# Mutating a minibinder against ECF RNA polymerase sigma-E factor

Target, ECF RNA polymerase sigma-E factor from Planctomycetota: MKSFETSTAVLVVRCQLGETDAWELLVQRWHPRLARFVVNMIVDRANADDVMQTAWLRIVRSLNRLRAPERFEAWAFRVARLSVMDHLRRQYREPVSEAFAESEQGSPSAEREAERIEIEDLVRVGLDELHATEREVIVLHYLEQLNVAEVAMVCNVPPGTVKSRLFRARATLRQKLTEKESNNDESK

Starting minibinder: MSKKEELIEEFEELRERQKENLEKYLEDVKNLPGDEALTPEQRVTDLKIDIYFFVYNFREFVRELEKL

Predicted structure:
């Protein structure tokens, strides 16, 4: 058993019993992971905070319905996913075909950032090119390291659907990476 | 246990899960039918993609560590 702190399952039970200190620990542990999922699903970072607030309100109101505390991880990502999907539906307009253009947000330390490896940009641009259902399985599986069965529970789809979505998403990412390398012609 | 030590252990667990997830993916790809099999160039690109996700996660971990 993990020894450094109280396990998530124990924190969940303590939260279900109404212990305020357990809620602080649960939020401290889980907010960074849930926020990362939300930020990678929503292009507009300003709205990510609102989605996270909604997700936490739902978690707080619904935690007593979680019958298996050891399943908190998948359950919490499912709640965050629902909040993301509600947000995306409300933003429904003509397709945002220029979503890649929003990445011109100014960097605080532009000179240092200009030297930085472009890996974060490759991941972010690649994720933005995916349909939402492909993006969510990639983020859950490769960034949050949920296995196929866990992703299936979060997304409420069969594991075979998760596998096919991962396969298609990777094919899209391969194509985009190949196109970027051809355009850059970086021979160093 | 300190917050820093807690983050390190969380990242170590993430790496172990990543290893398991990668092993299962490679087994699935190995079993693809011939017309769905990846070309050598596609396999190299897949390896780059896996490395990019790992580096992305590692840099997020470093950023969180630096806030402490």
């Amino acid at each position: 058993m993990k020894s450094f702190e109280t396990s998530t399952a124990v924190l969940v039970v303590r939260c279900q019993l109404g212990e305020t200190d357990a809620w602080e620990l649960l939020v401290q542990r889980w907010h960074p992971r849930l926020a990362r999922f939300v930020v990678n699903m929503i292009v507009d970072r300003a709205n990510a905070d609102d989605v996270m607030q909604t997700a936490w309100l739902r978690i707080v109101r619904s935690l007593n319905r979680l019958r298996a505390p050891e399943r908190f991880e998948a359950w919490a990502f499912r709640v965050a996913r629902l909040s993301v999907m509600d947000h995306l539906r409300r933003q429904y307009r003509e397709p945002v075909s220029e979503a890649f253009a929003e990445s011109e947000q100014g960097s605080p330390s532009a000179e240092r950032e200009a030297e930085r490896i472009e890996i974060e940009d490759l991941v972010r641009v690649g994720l933005d090119e995916l349909h939402a259902t492909e993006r969510e399985v990639i983020v859950l599986h490769y960034l949050e390291q949920l296995n196929v069965a866990e992703v299936a529970m979060v997304c409420n789809v069969p594991p075979g659907t998760v596998k096919s979505r991962l396969f298609r998403a990777r094919a899209t990412l391969r194509q985009k990476l190949t196109e970027k390398e051809s355009n850059n012609d970086e021979s160093k | 246990m300190s917050k820093k030590e807690e983050l390190i252990e969380e990242f170590e667990e993430l790496r172990e899960r990543q290893k398991e997830n990668l092993e299962k993916y490679l087994e699935d790809v190995k079993n693809l039918p011939g017309d769905e099999a990846l070309t050598p160039e596609q396999r190299v690109t897949d390896l780059k993609i896996d490395i990019y996700f790992f580096v992305y996660n590692f840099r997020e971990f470093v950023r969180e560590l630096e806030k402490l």

All structures and binding outcomes described here were predicted by computation, not measured.

## Candidate 1: D28Y and I49R

In the starting design, the first baseline, binder D28 on helix 1 formed a salt bridge with target K163. Binder I49 on helix 2 packed against target L173 and R174.

Predicted engagement of the target fell sharply, and the baseline was kept. No reliable binding pose emerged. Losing an ion pair and placing a positive charge beside target R174 were both plausible causes.

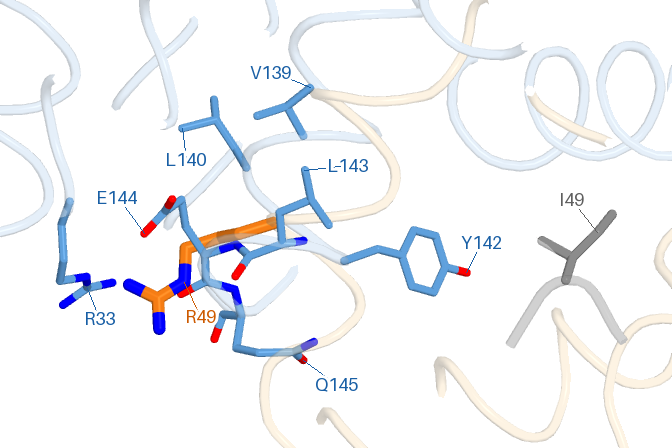
I49R overlaid on the earlier pose, with the old side chain gray, the new one orange and target residues, including Y142, L143 and E144, blue. The close-ups each come from a single predicted structure, whose polar contacts are dashed; some don't hold up in repeat predictions, and the text doesn't count them.

## Candidate 2: E9P

Binder E9, on helix 1, only grazed target K2.

The computed verdict on E9P was greatly reduced binding, and it was discarded. P9 grazed target E5, and the binder shifted. Binder Y25 gained packing on target Y142, but binder R17 lost its bonds to target E73 and Q145. Proline cannot donate a backbone hydrogen bond, so it probably distorted the helix.

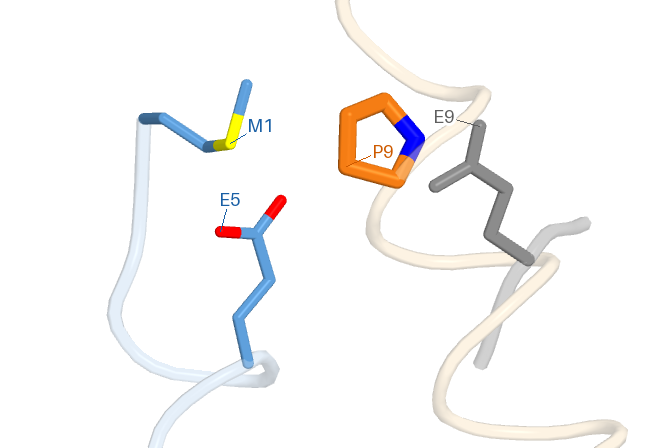
E9P with target M1 and E5, the old binder overlaid on the new pose.

## Candidate 3: K3M and R17E

Binder K3 made only marginal contact with target Q28. Binder R17, also on helix 1, formed salt bridges with target E73 and E150 and hydrogen-bonded to the Q145 backbone, despite lying near the positive R33.

In sum, the pair was a large predicted setback and was dropped. The complex could not be modelled with confidence. Charge reversal was the likelier cause, since E17 would face two target glutamates.

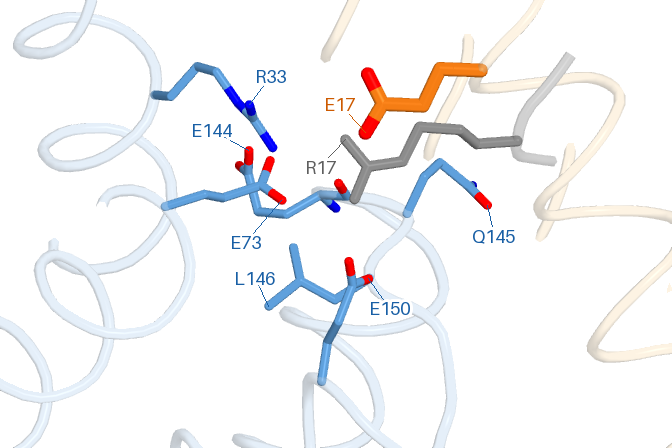
R17E overlaid on the earlier pose, with target R33, E73, Q145 and E150.

## Candidate 4: R17K and D28P

These helix 1 mutations replaced the binder arginine that bridged target E73 and E150 and the aspartate that paired with target K163.

Computed against the baseline, the outcome was strongly negative for binding, and neither mutation was kept. No dependable pose was found. Lysine preserves charge but offers fewer hydrogen bonds than arginine, while proline may have broken the helix. The result therefore did not show whether lysine alone would serve.

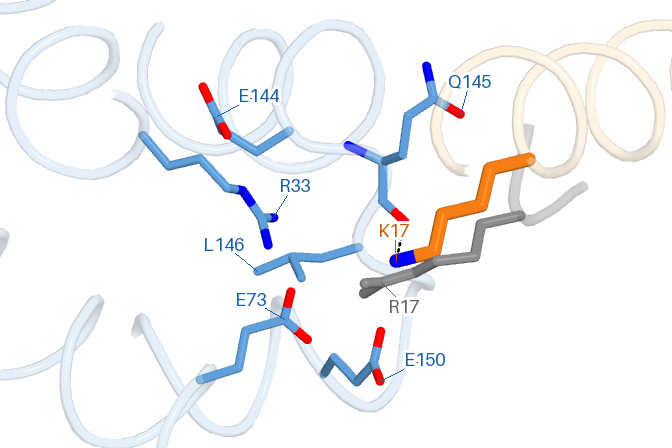
R17K with target R33, E73, Q145 and E150.

## Candidate 5: E6V and D46G

Binder E6, on helix 1, brushed target E5 and R29. Binder D46, on helix 2, formed salt bridges with target R170 and R174.

This candidate was predicted to lose by a wide margin, leaving the baseline in place. V6 had no lasting target contact, and G46 retained only a backbone hydrogen bond to R170. The missing salt bridges and glycine's poor helix propensity offered the likeliest explanation.

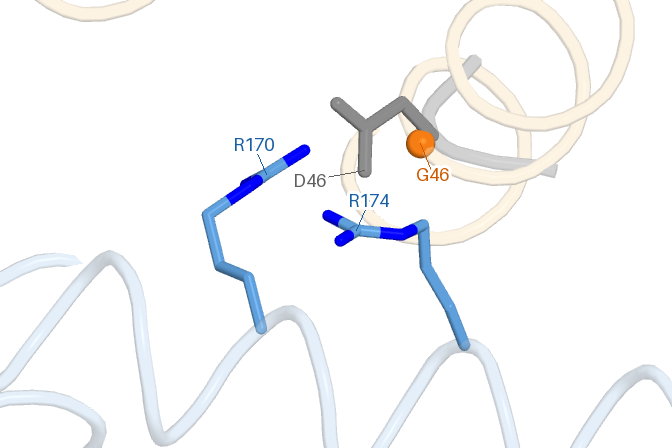
D46G with target R170 and R174.

## Candidate 6: N21T and E36V

Binder N21, on helix 1, packed on target H141 and hydrogen-bonded to Q145 and to the backbones of Q145 and L146. Binder E36, in the loop, lightly touched target F167.

Modelled engagement waned, and the candidate was set aside. T21 packed on H141 and Y142 and still bonded to Q145, but the backbone bonds disappeared. V36 made no consistent contact. Threonine probably could not reproduce the reach and geometry of asparagine's amide.

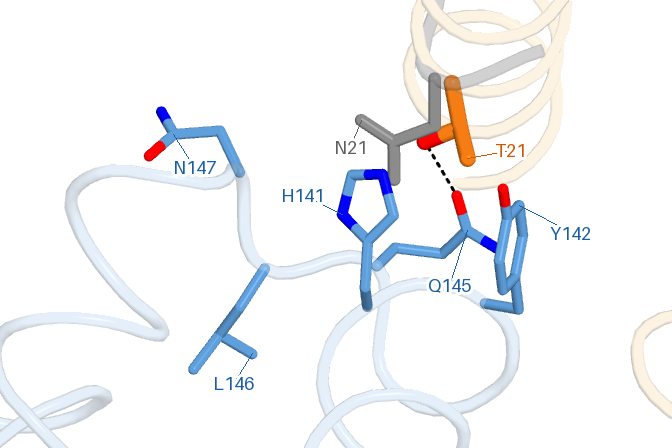
N21T with target H141, Y142, Q145 and L146.

## Candidate 7: T45D and Y52D

On helix 2, binder T45 packed against target R174 and L177, and binder Y52 against target I119, L122 and L177.

The verdict was much weaker predicted binding, so the baseline stood. The binder found no credible pose. Either aspartate could have been responsible, because burying a carboxylate against hydrophobic side chains strips away its water with little compensation.

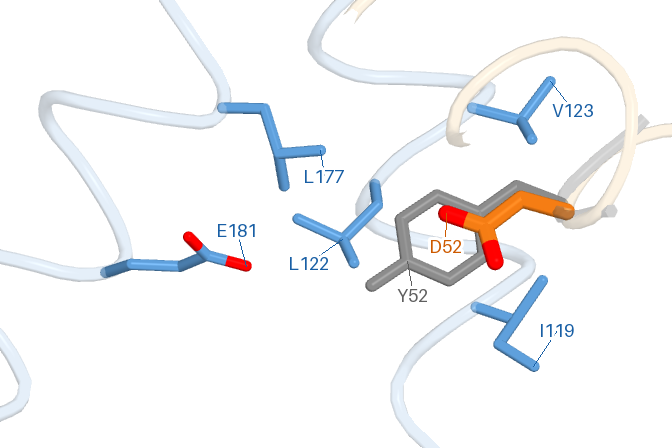
Y52D overlaid on the earlier pose, with target I119, L122 and L177.

## Candidate 8: E13Y

Binder E13, on helix 1, lay in faint contact with target K2.

E13Y amounted to a predicted improvement and became the baseline. Y13 packed on target F4 and E5. Binder E10, L14 and E60 gained packing on target F4, R33 and R36, respectively, although binder N21 lost a hydrogen bond to target Q145. The aromatic ring probably gave the target's N-terminal segment a surface to rest on.

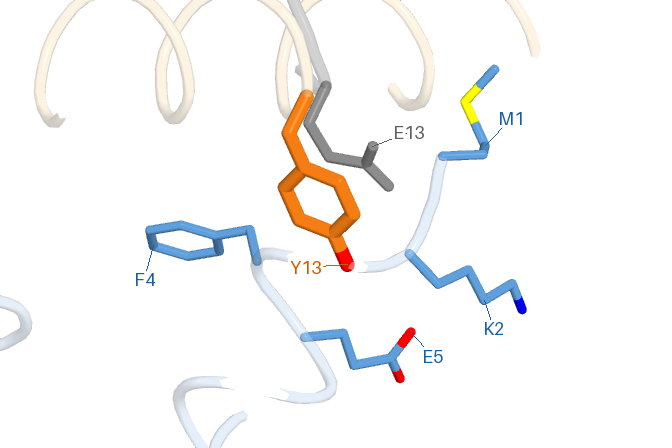
E13Y with target M1, K2, F4 and E5.

## Candidate 9: Y56F and R59H

On helix 2, binder Y56 hydrogen-bonded to target N40 and packed on V123 and L143. Binder R59 formed a salt bridge with target E120.

Relative to the baseline, computed binding was essentially flat, and the mutations were not adopted. F56 lost the N40 bond but packed on E120, V123 and L143, while H59 hydrogen-bonded to E120. This suggested that the ring mattered more than the hydroxyl at position 56 and that the salt bridge was replaceable.

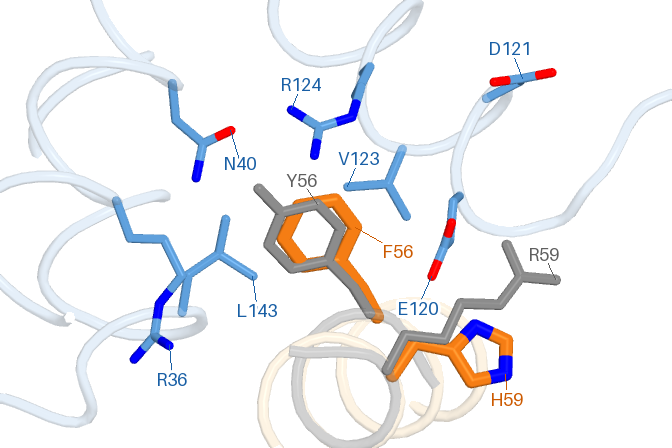
Y56F and R59H with target N40, E120, V123 and L143.

## Candidate 10: Q18F

Binder Q18, on helix 1, packed against target Q145.

Q18F was a heavy loser in predicted binding and was rejected. F18 made no stable contact, and the binder moved, losing the packing of its E10 on target F4 and its L14 on target R33 and Q145. A rigid, nonpolar ring may have fitted poorly beside this polar target loop.

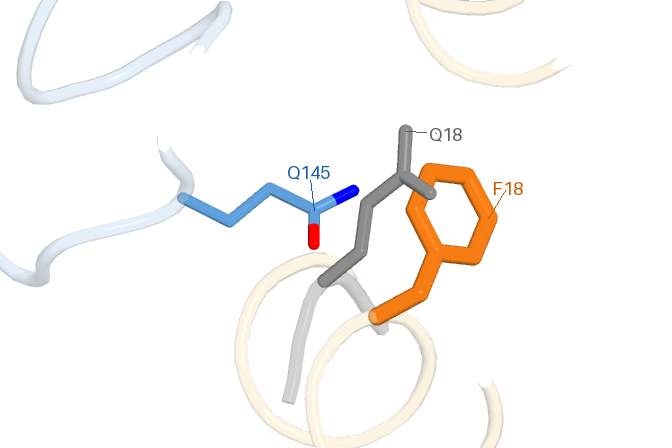
Q18F with target Q145, the old binder overlaid on the new pose.

## Candidate 11: V55E and R59N

On helix 2 of the baseline, binder V55 had no persistent target contact, while binder R59 packed and paired with target E120.

Predicted engagement strengthened, and both mutations joined E13Y in the baseline. Neither new residue held a steady contact. Binder N21 gained a hydrogen bond to target H141, but binder Y52 and F53 lost packing on target I119 and V123, respectively. These contacts did not explain the gain, and neither mutation could be credited alone.

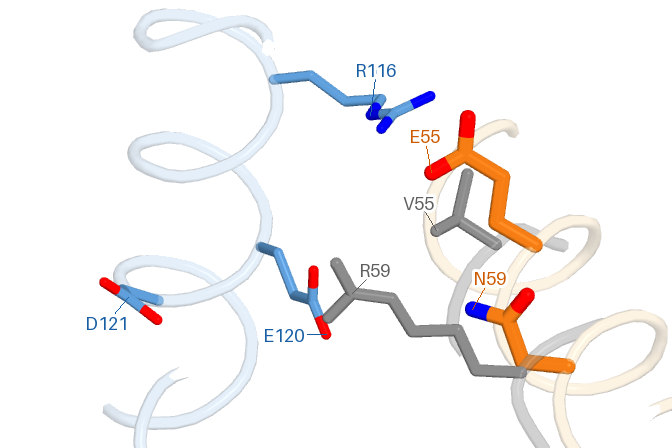
V55E and R59N with target R116, E120 and D121.

## Candidate 12: N21H

Binder N21 now packed on target H141 and hydrogen-bonded to its side chain and to the backbones of H141 and L146.

The prediction for N21H was severely reduced binding, and asparagine was retained. No trustworthy pose was obtained. Together with the threonine result, this suggested a site needing both the size and the bonding pattern of a small amide.

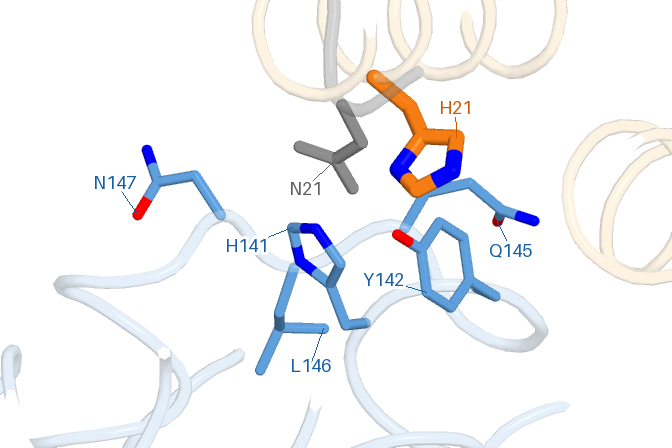
N21H overlaid on the earlier pose, with target H141, Q145 and L146.

## Candidate 13: Q18F

This mutation was tried again on the updated baseline, where binder Q18 only skimmed target Y142 and Q145.

The computed result was a major setback, and the baseline held. F18 again found no regular partner, and the pose shifted, separating binder Y13 from target E5 and binder L14 from target R33. Since Q18 had made so little contact, the cost probably came from accommodating phenylalanine.

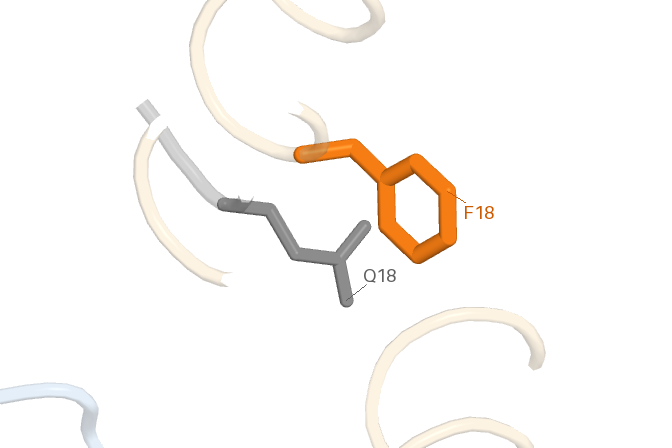
Q18F with the old binder overlaid on the new pose and no target residue near enough to be drawn.

## Candidate 14: E9L

Binder E9 now made only glancing contact with target S3.

Compared with the baseline, predicted binding was about level, and E9L was not carried forward. L9 brushed target S3 and F4, while binder L14 lost its packing on target R33. This tolerance suggested that E9P had suffered from proline's backbone effect more than from the loss of glutamate.

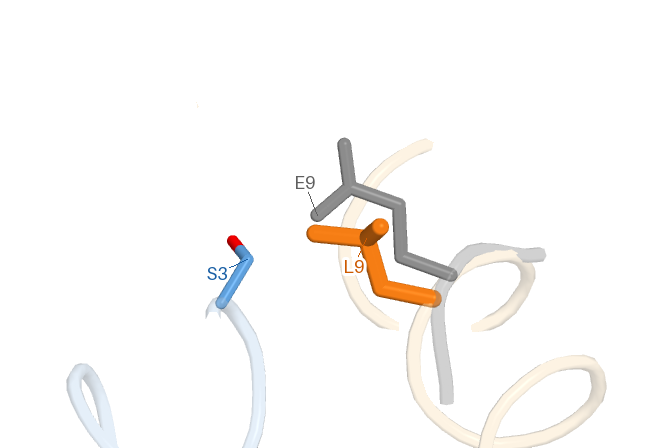
E9L with target S3.

## Candidate 15: E9V and N57I

Binder E9 still grazed target S3. Binder N57, on helix 2, hydrogen-bonded to target Q145 and the backbone of Y142.

The pair was a predicted winner for binding and entered the baseline. V9 packed on target F4, and I57 on target R36 and L143. Binder Y13 gained a hydrogen bond to target E73, and binder Q18 a backbone bond to target Q145, while binder N21 lost its bond to the target H141 backbone. Added nonpolar packing may have outweighed the lost hydrogen bonds, though the two mutations were not tested separately.

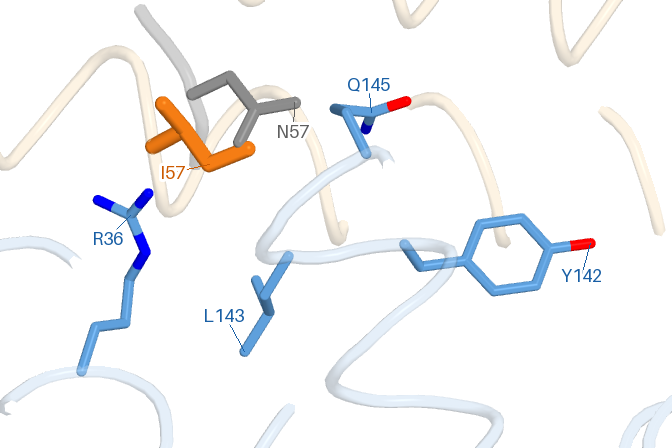
N57I with target R36, Y142, L143 and Q145.

## What the predictions favored

The best design, candidate 15, carried E9V, E13Y, V55E, N57I and R59N. Its interface was modelled with confidence, and its predicted binding far exceeded that of the start.

Final minibinder: MSKKEELIVEFEYLRERQKENLEKYLEDVKNLPGDEALTPEQRVTDLKIDIYFFEYIFNEFVRELEKL

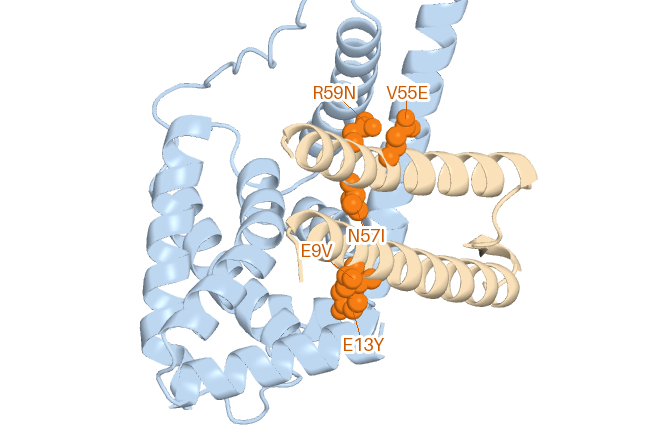
The final complex, with the target pale blue, the binder pale orange and side chains that differ from the start as orange spheres.

On helix 2, the predictions favored a hydrophobic face. Binder I49, Y52, F53, Y56 and I57 covered a target surface that included I119, L122, V123, I138, Y142, L143, L173 and L177. F53 was central, though never mutated, and position 56 accepted either aromatic ring tried. Complementary charges bordered this face: binder D46 paired with target R174, binder K48 with target E181, and binder R63 with target E113 and E120.

On helix 1, the models favored arginine at binder position 17 for target E73 and E150, and asparagine at 21 for the target's H141–L146 segment. Tyrosine at binder position 13, packed against target F4, was the only gain traced to a single mutation.

The predictions argued against helical prolines, phenylalanine at binder position 18 and histidine at 21. Evidence from paired mutations also discouraged threonine at 21, glycine at 46, a negative charge at 17, and charged side chains at 45, 49 or 52, where the target offered nonpolar packing.